Reshaping a nanobody against ATP phosphoribosyltransferase

Target, ATP phosphoribosyltransferase from Dikarya: MSYKLIFYCPIKNTSNVLRGIFDKTTAGGIGNYTECYFKTKGVGSFKPSSEANPHIGEANKAEYVEEDKVELLTGGVDNTKKTVEVLKSVHPYEEVAYEVYRIEDF

Starting nanobody: QVQLVETGGGLVQAGGSLRLSCATSGFDVGYFVTGWYRQAPGKERELVASIYDEDNIEYADSVKGRFTISRDNAKNTISLEMNSLKPDDTAVYYCNIEKNRGGLGDNWGQGTQVTVSS

Here is the predicted structure of the unmutated complex.
């Protein structure tokens, strides 16, 4: 059973995050191909709370950052859990935006 | 916890060399954007060199050709080799890792003093 992992990170960090995922997991496998992913450049938005102590922008003001939306396939539950753990360990943010979707096997 | 400790500073004559080291813990240095910054008295902290990834390294114009940034993933260290030092290089040097919301975070060490005499 396969899953799709989607995560977001600043564009300058994407290669490092992917390198960490591929060095430590088997995520991104499609047949005989490894390290497969797709990314789309976009703009992320966040508003720091008054407790965030932001290093960019101001508390309670929306901030905009150029980000990649990165998509790749993962294997079973354990492979997916491991991949998410690795993602968090190499991602520049302490709170990582990501989603996991189950893929039907037609 | 992320921790950063700079060492290797000192007093050196103009034209001399120094090698700075940044010991890091709490993360695998090879997966993060890292760099060296410096701050002279009465001035703002400025970028000296950054490693974005293995193939993407950036230097400030004032140090290009004289300084070399590197990292050793096995030792979890970031280094700055400084050659042909000038009095204008006198500053406290800090390493930093981009691990926090919005890039440069609160991951600064105490720095190491570099003093270049004429």
């Amino acid at each position: 059973m396969s899953y799709k992992l989607i995560f977001y990170c600043p564009i300058k960090n994407t290669s490092n995050v992917l390198r960490g995922i591929f060095d430590k997991t088997t995520a991104g496998g499609i047949g005989n191909y490894t390290e497969c992913y797709f990314k789309t450049k976009g703009v992320g938005s966040f508003k720091p709370s008054s407790e965030a102590n932001p290093h960019i922008g101001e508390a309670n003001k929306a901030e905009y950052v150029e980000e990649d939306k990165v998509e790749l396939l993962t294997g079973g539950v354990d492979n997916t859990k491991k991949t998410v753990e690795v993602l968090k360990s190499v991602h520049p943010y302490e709170e990582v935006a990501y989603e996991v979707y189950r893929i039907e096997d037609f | 916890q992320v921790q950063l400790v700079e060492t290797g500073g000192g007093l050196v004559q103009a034209g001399g060399s120094l090698r700075l080291s940044c010991a890091t813990s709490g993360f695998d240095v090879g997966y993060f954007v890292t760099g060296w910054y410096r701050q002279a008295p009465g001035k703002e902290r400025e970028l000296v060199a950054s490693i974005y990834d293995e193939d993407n390294i950036e230097y400030a114009d004032s140090v290009k050709g004289r300084f070399t940034i590197s990292r050793d993933n096995a030792k979890n260290t970031i280094s700055l080799e400084m050659n042909s030092l000038k009095p204008d290089d006198t500053a406290v040097y800090y390493c930093n890792i981009e691990k926090n919301r919005g890039g440069l975070g609160d991951n600064w060490g105490q720095g190491t003093q570099v003093t270049v005499s004429s």

The target site combines helical residues, including Lys12, Asn16, Asp23, Lys24 and Val90, with loops carrying His55 and His91 to Glu94. The nanobody's CDR1 and CDR2 loops face the helices, while CDR3 also reaches the target's loops. Numbering is sequential along each chain and follows no antibody scheme.

All structures and binding effects here are computed, not measured, and may be mistaken. Each trial is compared with the parent sequence, the best design so far. Swapped residues belong to the nanobody, and their contact partners to the target.

Trial 1 is Tyr31Phe + Tyr52Phe. Tyr31, in CDR1, rests against Arg19, Gly20, Lys24 and Val90 and hydrogen-bonds to Asp23. Tyr52, in CDR2, meets Lys12 and makes a backbone hydrogen bond with Asn16. Computed binding goes down, and the variant cannot be placed reliably. Both rings lose their hydroxyl, so the missing bond to Asp23 is a plausible cause.

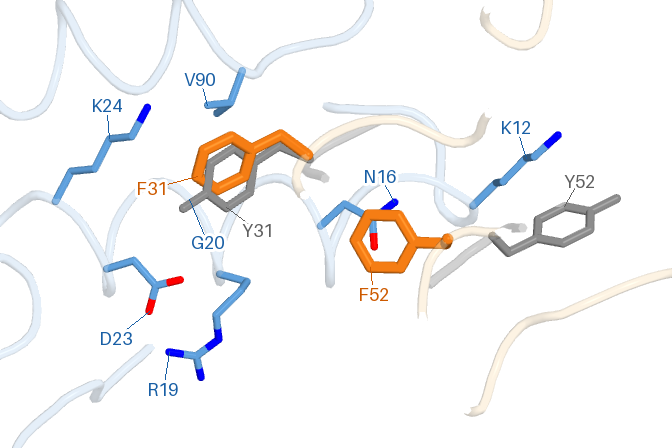
Tyr31Phe + Tyr52Phe near target Lys12 and Asp23, with old side chains gray, new ones orange and target residues blue. The close-ups each come from a single predicted structure, whose polar contacts are dashed; only those that persist from model to model count as bonds in the text.

Trial 2 is Val33Thr + Lys99Gly. Val33, in CDR1, grazes Lys12, Asn13 and Asn16, while Lys99, in CDR3, hydrogen-bonds to the His91 backbone. Predicted affinity is lower, with the pose uncertain. Glycine may loosen CDR3, and threonine makes a small hydrophobic side chain polar.

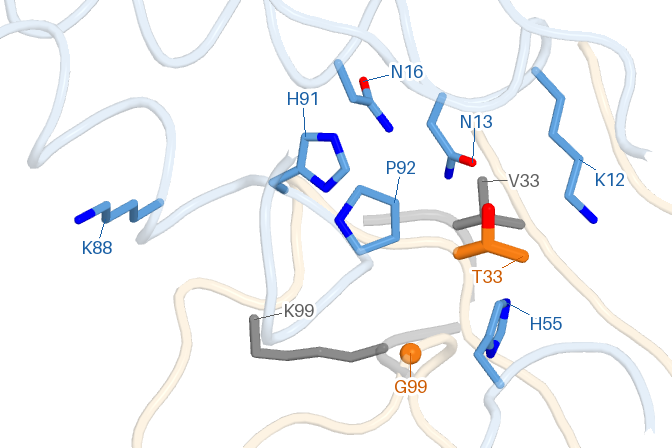
Val33Thr + Lys99Gly near target Lys12 and His91.

Trial 3, Val33Pro + Tyr52Asp, changes two neighbors of target Lys12. It is predicted to bind worse, and no dependable complex emerges. Aspartate could pair with lysine, but perhaps cannot replace an aromatic surface, and proline may distort CDR1.

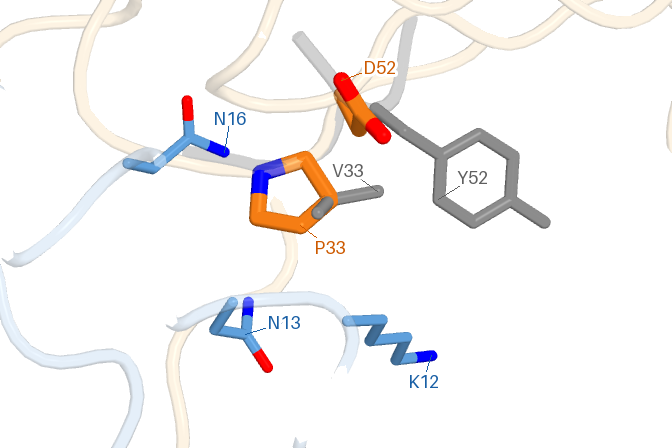
Val33Pro + Tyr52Asp on the parent's pose, near target Lys12 and Asn16.

Trial 4 is Phe32Gln + Asn100Met. Phe32 lies against Val90, while Asn100 contacts His55 and bonds backbone to backbone with Pro92. The pair is predicted to impair binding. New contacts are unclear, but polar glutamine probably suits valine less well than a phenyl ring does.

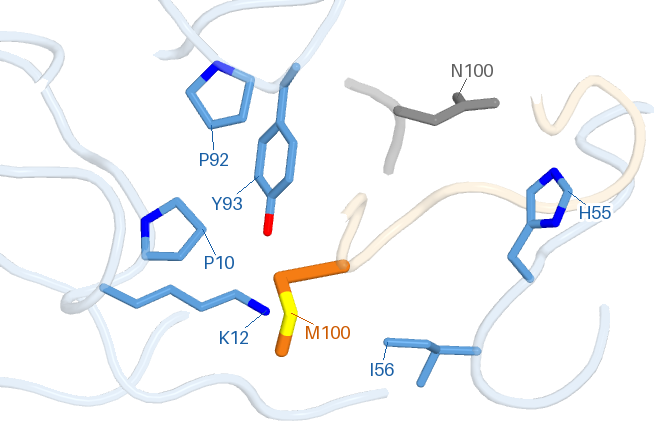
Asn100Met on the parent's pose, near target His55 and Pro92.

Trial 5, Gly103Phe, enlarges a CDR3 residue that just brushes Ile56. Computed binding goes down, without a settled pose. The loop may need glycine's small size or backbone freedom.

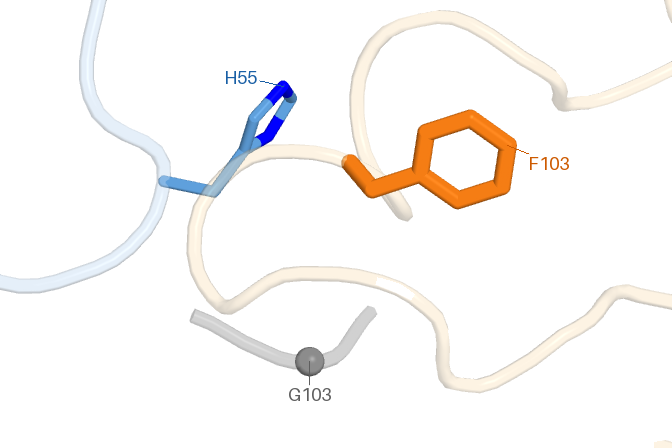
Gly103Phe on the parent's pose, near target His55.

Trial 6, Tyr31Gln + Asn100Tyr, removes the ring beside target Gly20 and Lys24 and adds one where asparagine meets His55. Predicted affinity is lower and placement is doubtful. Glutamine can hydrogen-bond but probably cannot cover the helix as tyrosine does, though either swap could be responsible.

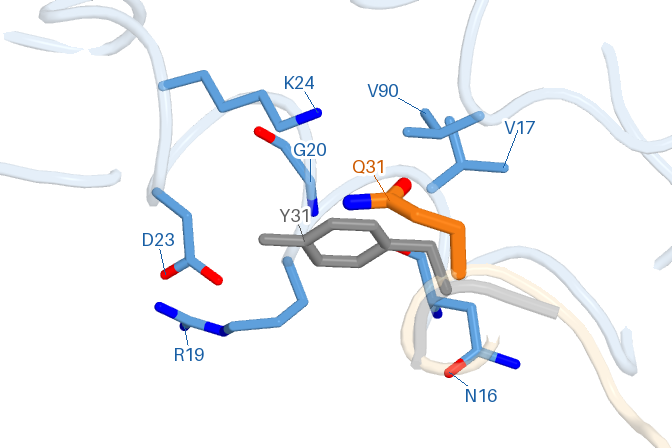
Tyr31Gln on the parent's pose, near target Gly20, Asp23 and Lys24.

Trial 7, Tyr31Arg + Phe32Leu, replaces both rings touching Val90. The variant is predicted to bind worse, with no trustworthy geometry. Arginine might reach target Asp23, but also brings positive charge toward Arg19 and Lys24.

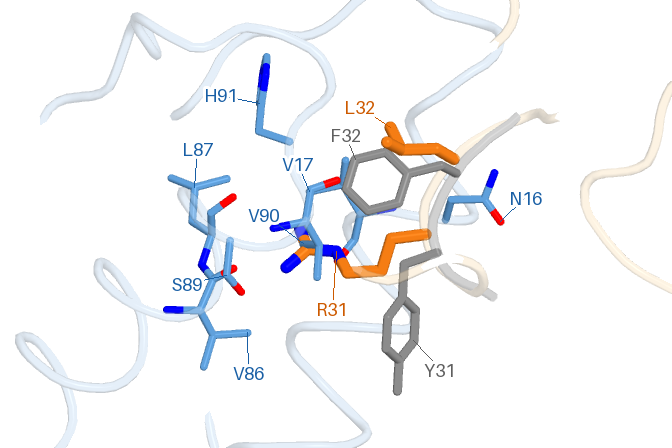
Tyr31Arg + Phe32Leu on the parent's pose, near target Asn16 and Val90.

Trial 8, Asn100Asp, puts a charge on the residue contacting His55 and Pro92. It is predicted to improve binding and joins the parent sequence. Asp100 keeps the backbone bond to Pro92 and now lies against Glu94 instead of His55. Neighboring acids normally repel, so these contacts do not explain the gain.

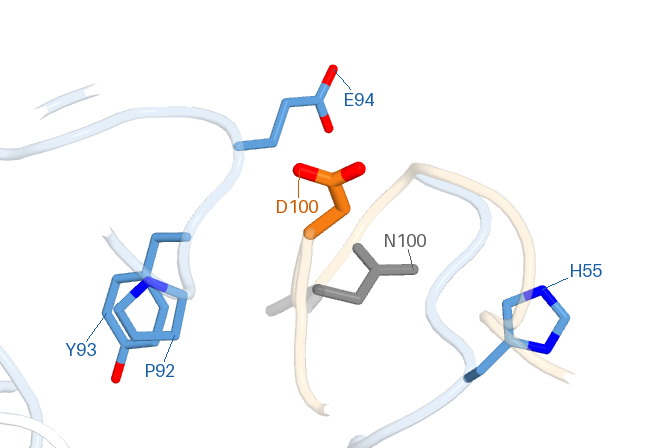
Asn100Asp near target His55, Pro92 and Glu94.

Trial 9, Val33Ile, lengthens the side chain that skims Lys12, Asn13 and Asn16. Computed binding goes up, and the swap is kept. Ile33 packs against Lys12, suggesting that one extra carbon closes a gap beside the lysine's hydrocarbon stem.

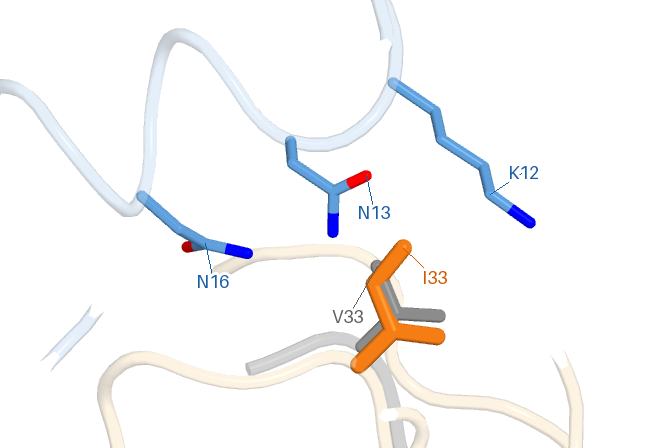
Val33Ile near target Lys12, Asn13 and Asn16.

Trial 10, Lys99Arg, alters the residue bonded to the His91 backbone. Predicted affinity is about the same, so the parent sequence stands. Arg99 lacks that bond and only grazes Pro92, which suggests the bond contributes little.

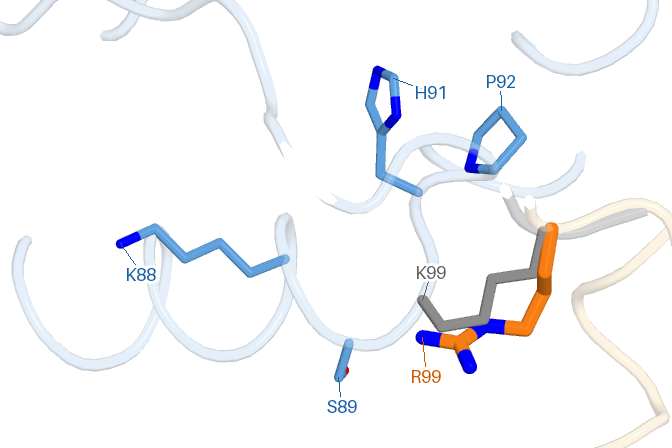
Lys99Arg near target His91 and Pro92.

Trial 11 is Phe32Trp + Arg101His. Phe32 touches Val90, and Arg101, in CDR3, lies against Phe46 and Tyr93. Computed binding goes down sharply, leaving no reliable pose. Tryptophan may be too bulky here, although the histidine's effect cannot be separated out.

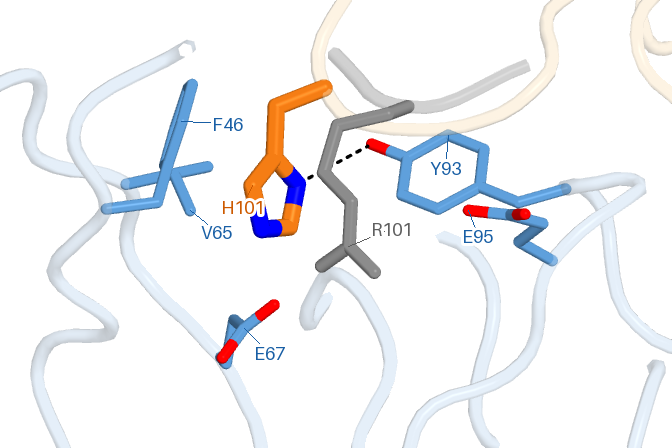
Arg101His near target Phe46, Tyr93 and Glu95.

Trial 12 is Asp53Lys + Asp100Thr. Asp53, in CDR2, hydrogen-bonds to Ser15, while Asp100 bonds to Pro92 close to the like-charged Glu94. Predicted affinity is far lower, and the arrangement is uncertain. Lysine's side chain cannot accept a hydrogen bond from serine, and branched threonine may reshape CDR3, outweighing any relief of repulsion.

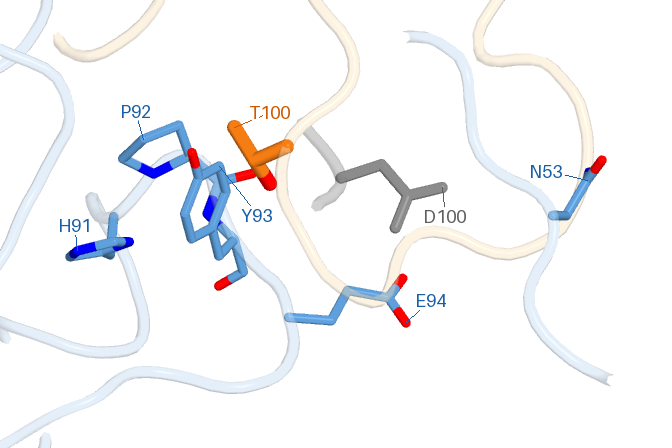
Asp100Thr on the parent's pose, near target Pro92 and Glu94.

Trial 13 is Gly30Gln + Leu104Arg. Gly30, in CDR1, lightly touches Asn16, and Leu104, in CDR3, has no consistent partner. The variant is predicted to bind better and becomes the parent sequence. Gln30 only brushes Asn16 and Asp23. Arg104 settles against Pro48, Asn53 and Ile56, makes backbone-involving hydrogen bonds with the latter two, and forms a salt bridge with Glu63. Its long, charged side chain probably drives the gain, though it is not tested alone. Meanwhile, nanobody Asp28 loses its salt bridge to Lys24.

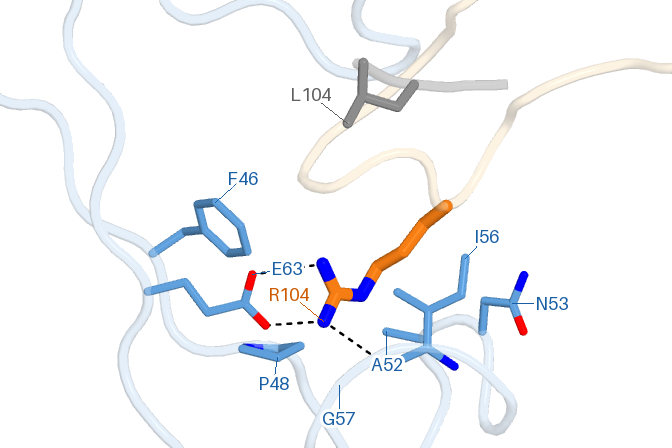
Leu104Arg near target Asn53, Ile56 and Glu63, with the old binder laid onto the new pose.

Trial 14 is Lys99Arg + Arg101Thr. Lys99 now only skims Pro92, while Arg101 contacts Phe46 and Tyr93 and bonds to the Glu95 backbone. Computed binding is essentially unchanged, and the pair is not kept. Arg99 rests on Pro92, Thr101 grazes Glu94, and Asp100 gains contact with Tyr93. Arg104 forms a salt bridge with Glu94 but leaves Pro48 and Asn53. Gains and losses appear to cancel.

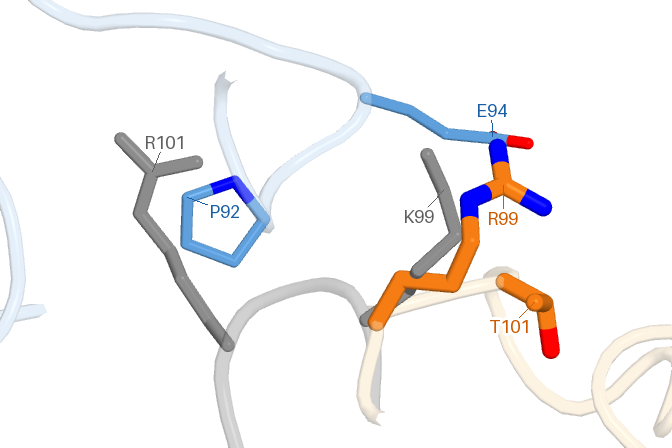
Lys99Arg + Arg101Thr near target Pro92 and Glu94, with the old binder laid onto the new pose.

Trial 15 is Asp28Glu + Arg101Thr. Asp28, in CDR1, scarcely reaches Lys24, and Arg101 still meets Phe46, Tyr93 and Glu95. Predicted affinity is higher, and both swaps carry forward. Glu28 restores the salt bridge to Lys24. Again Thr101 grazes Glu94, Asp100 gains Tyr93, and Arg104 leaves Pro48 and Asn53. Since Arg101Thr also appears in the neutral trial 14, glutamate's longer reach is the likelier explanation, though unproven.

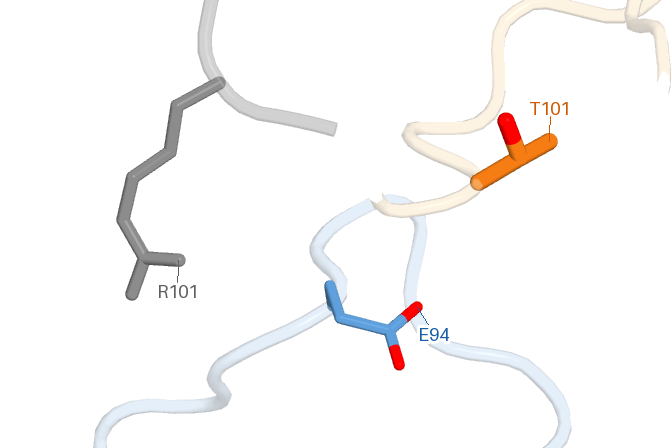
Arg101Thr near target Glu94, with the old binder laid onto the new pose.

Trial 16 is Tyr31His + Asp100Pro. Tyr31 covers its helical patch and bonds to Asp23, while Asp100 holds Pro92 and Tyr93. The variant is predicted to bind far worse and has no credible placement. Histidine is shorter than tyrosine, and proline lacks the amide hydrogen that the backbone bond to Pro92 may require.

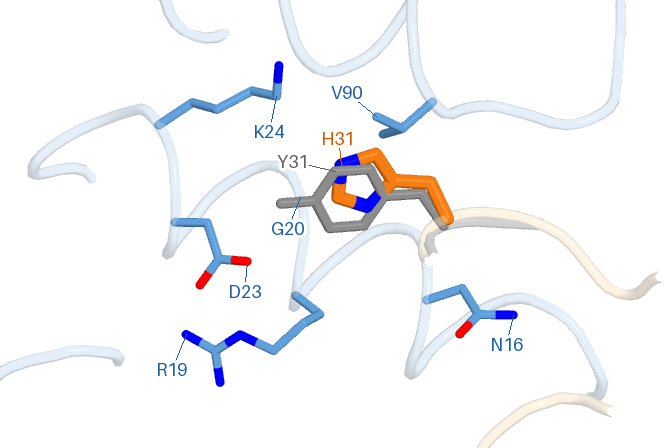
Tyr31His on the parent's pose, near target Gly20, Asp23 and Val90.

Trial 17, Tyr31Asn + Gly102Lys, changes the same Asp23-bonded tyrosine and a CDR3 glycine that brushes Glu94. Predicted affinity is much lower, with contacts unresolved. Asparagine is probably too small to cover the patch, and lysine may restrict the loop despite the nearby acid.

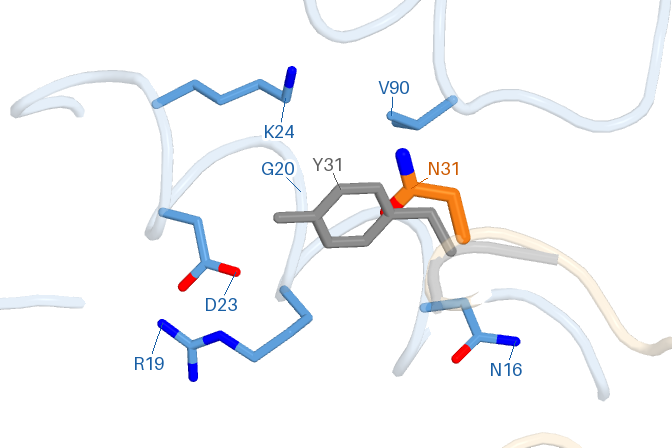
Tyr31Asn on the parent's pose, near target Arg19, Asp23 and Val90.

The best design comes from trial 15 and carries Asp28Glu + Gly30Gln + Val33Ile + Asn100Asp + Arg101Thr + Leu104Arg. It is predicted to bind far better than the start, with a confidently modelled interface.

Final nanobody: QVQLVETGGGLVQAGGSLRLSCATSGFEVQYFITGWYRQAPGKERELVASIYDEDNIEYADSVKGRFTISRDNAKNTISLEMNSLKPDDTAVYYCNIEKDTGGRGDNWGQGTQVTVSS

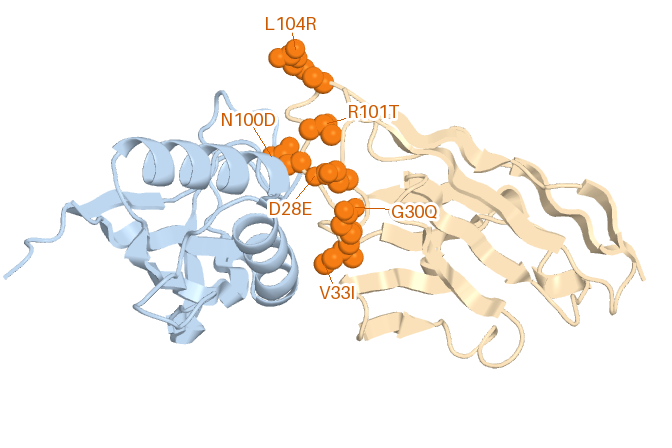
The whole final complex, with the target pale blue, the nanobody pale orange and side chains that differ from the start as orange spheres.

Against the target's helices, the predictions favor aromatic packing flanked by acids. Nanobody Tyr31 supplies a ring for the patch around Gly20 and a hydroxyl for Asp23, while Phe32 covers Val90. Ile33 and Tyr52 pack against target Lys12, whose charge pairs with nanobody Glu98. Position 28 appears to suit an acid long enough to reach Lys24, and position 53 a hydrogen-bond acceptor for Ser15.

In CDR3, the predictions favor aspartate at 100, with its backbone bonded to target Pro92, and probably arginine at 104, although its contacts shift and are not among the final core set. Position 99 tolerates arginine, and 101 tolerates threonine. The predictions argue against bulk at 103 and against replacing nanobody Tyr31, Phe32, Tyr52 or Asp53 or introducing proline at 33 or 100, though all but the first warning rest on paired swaps.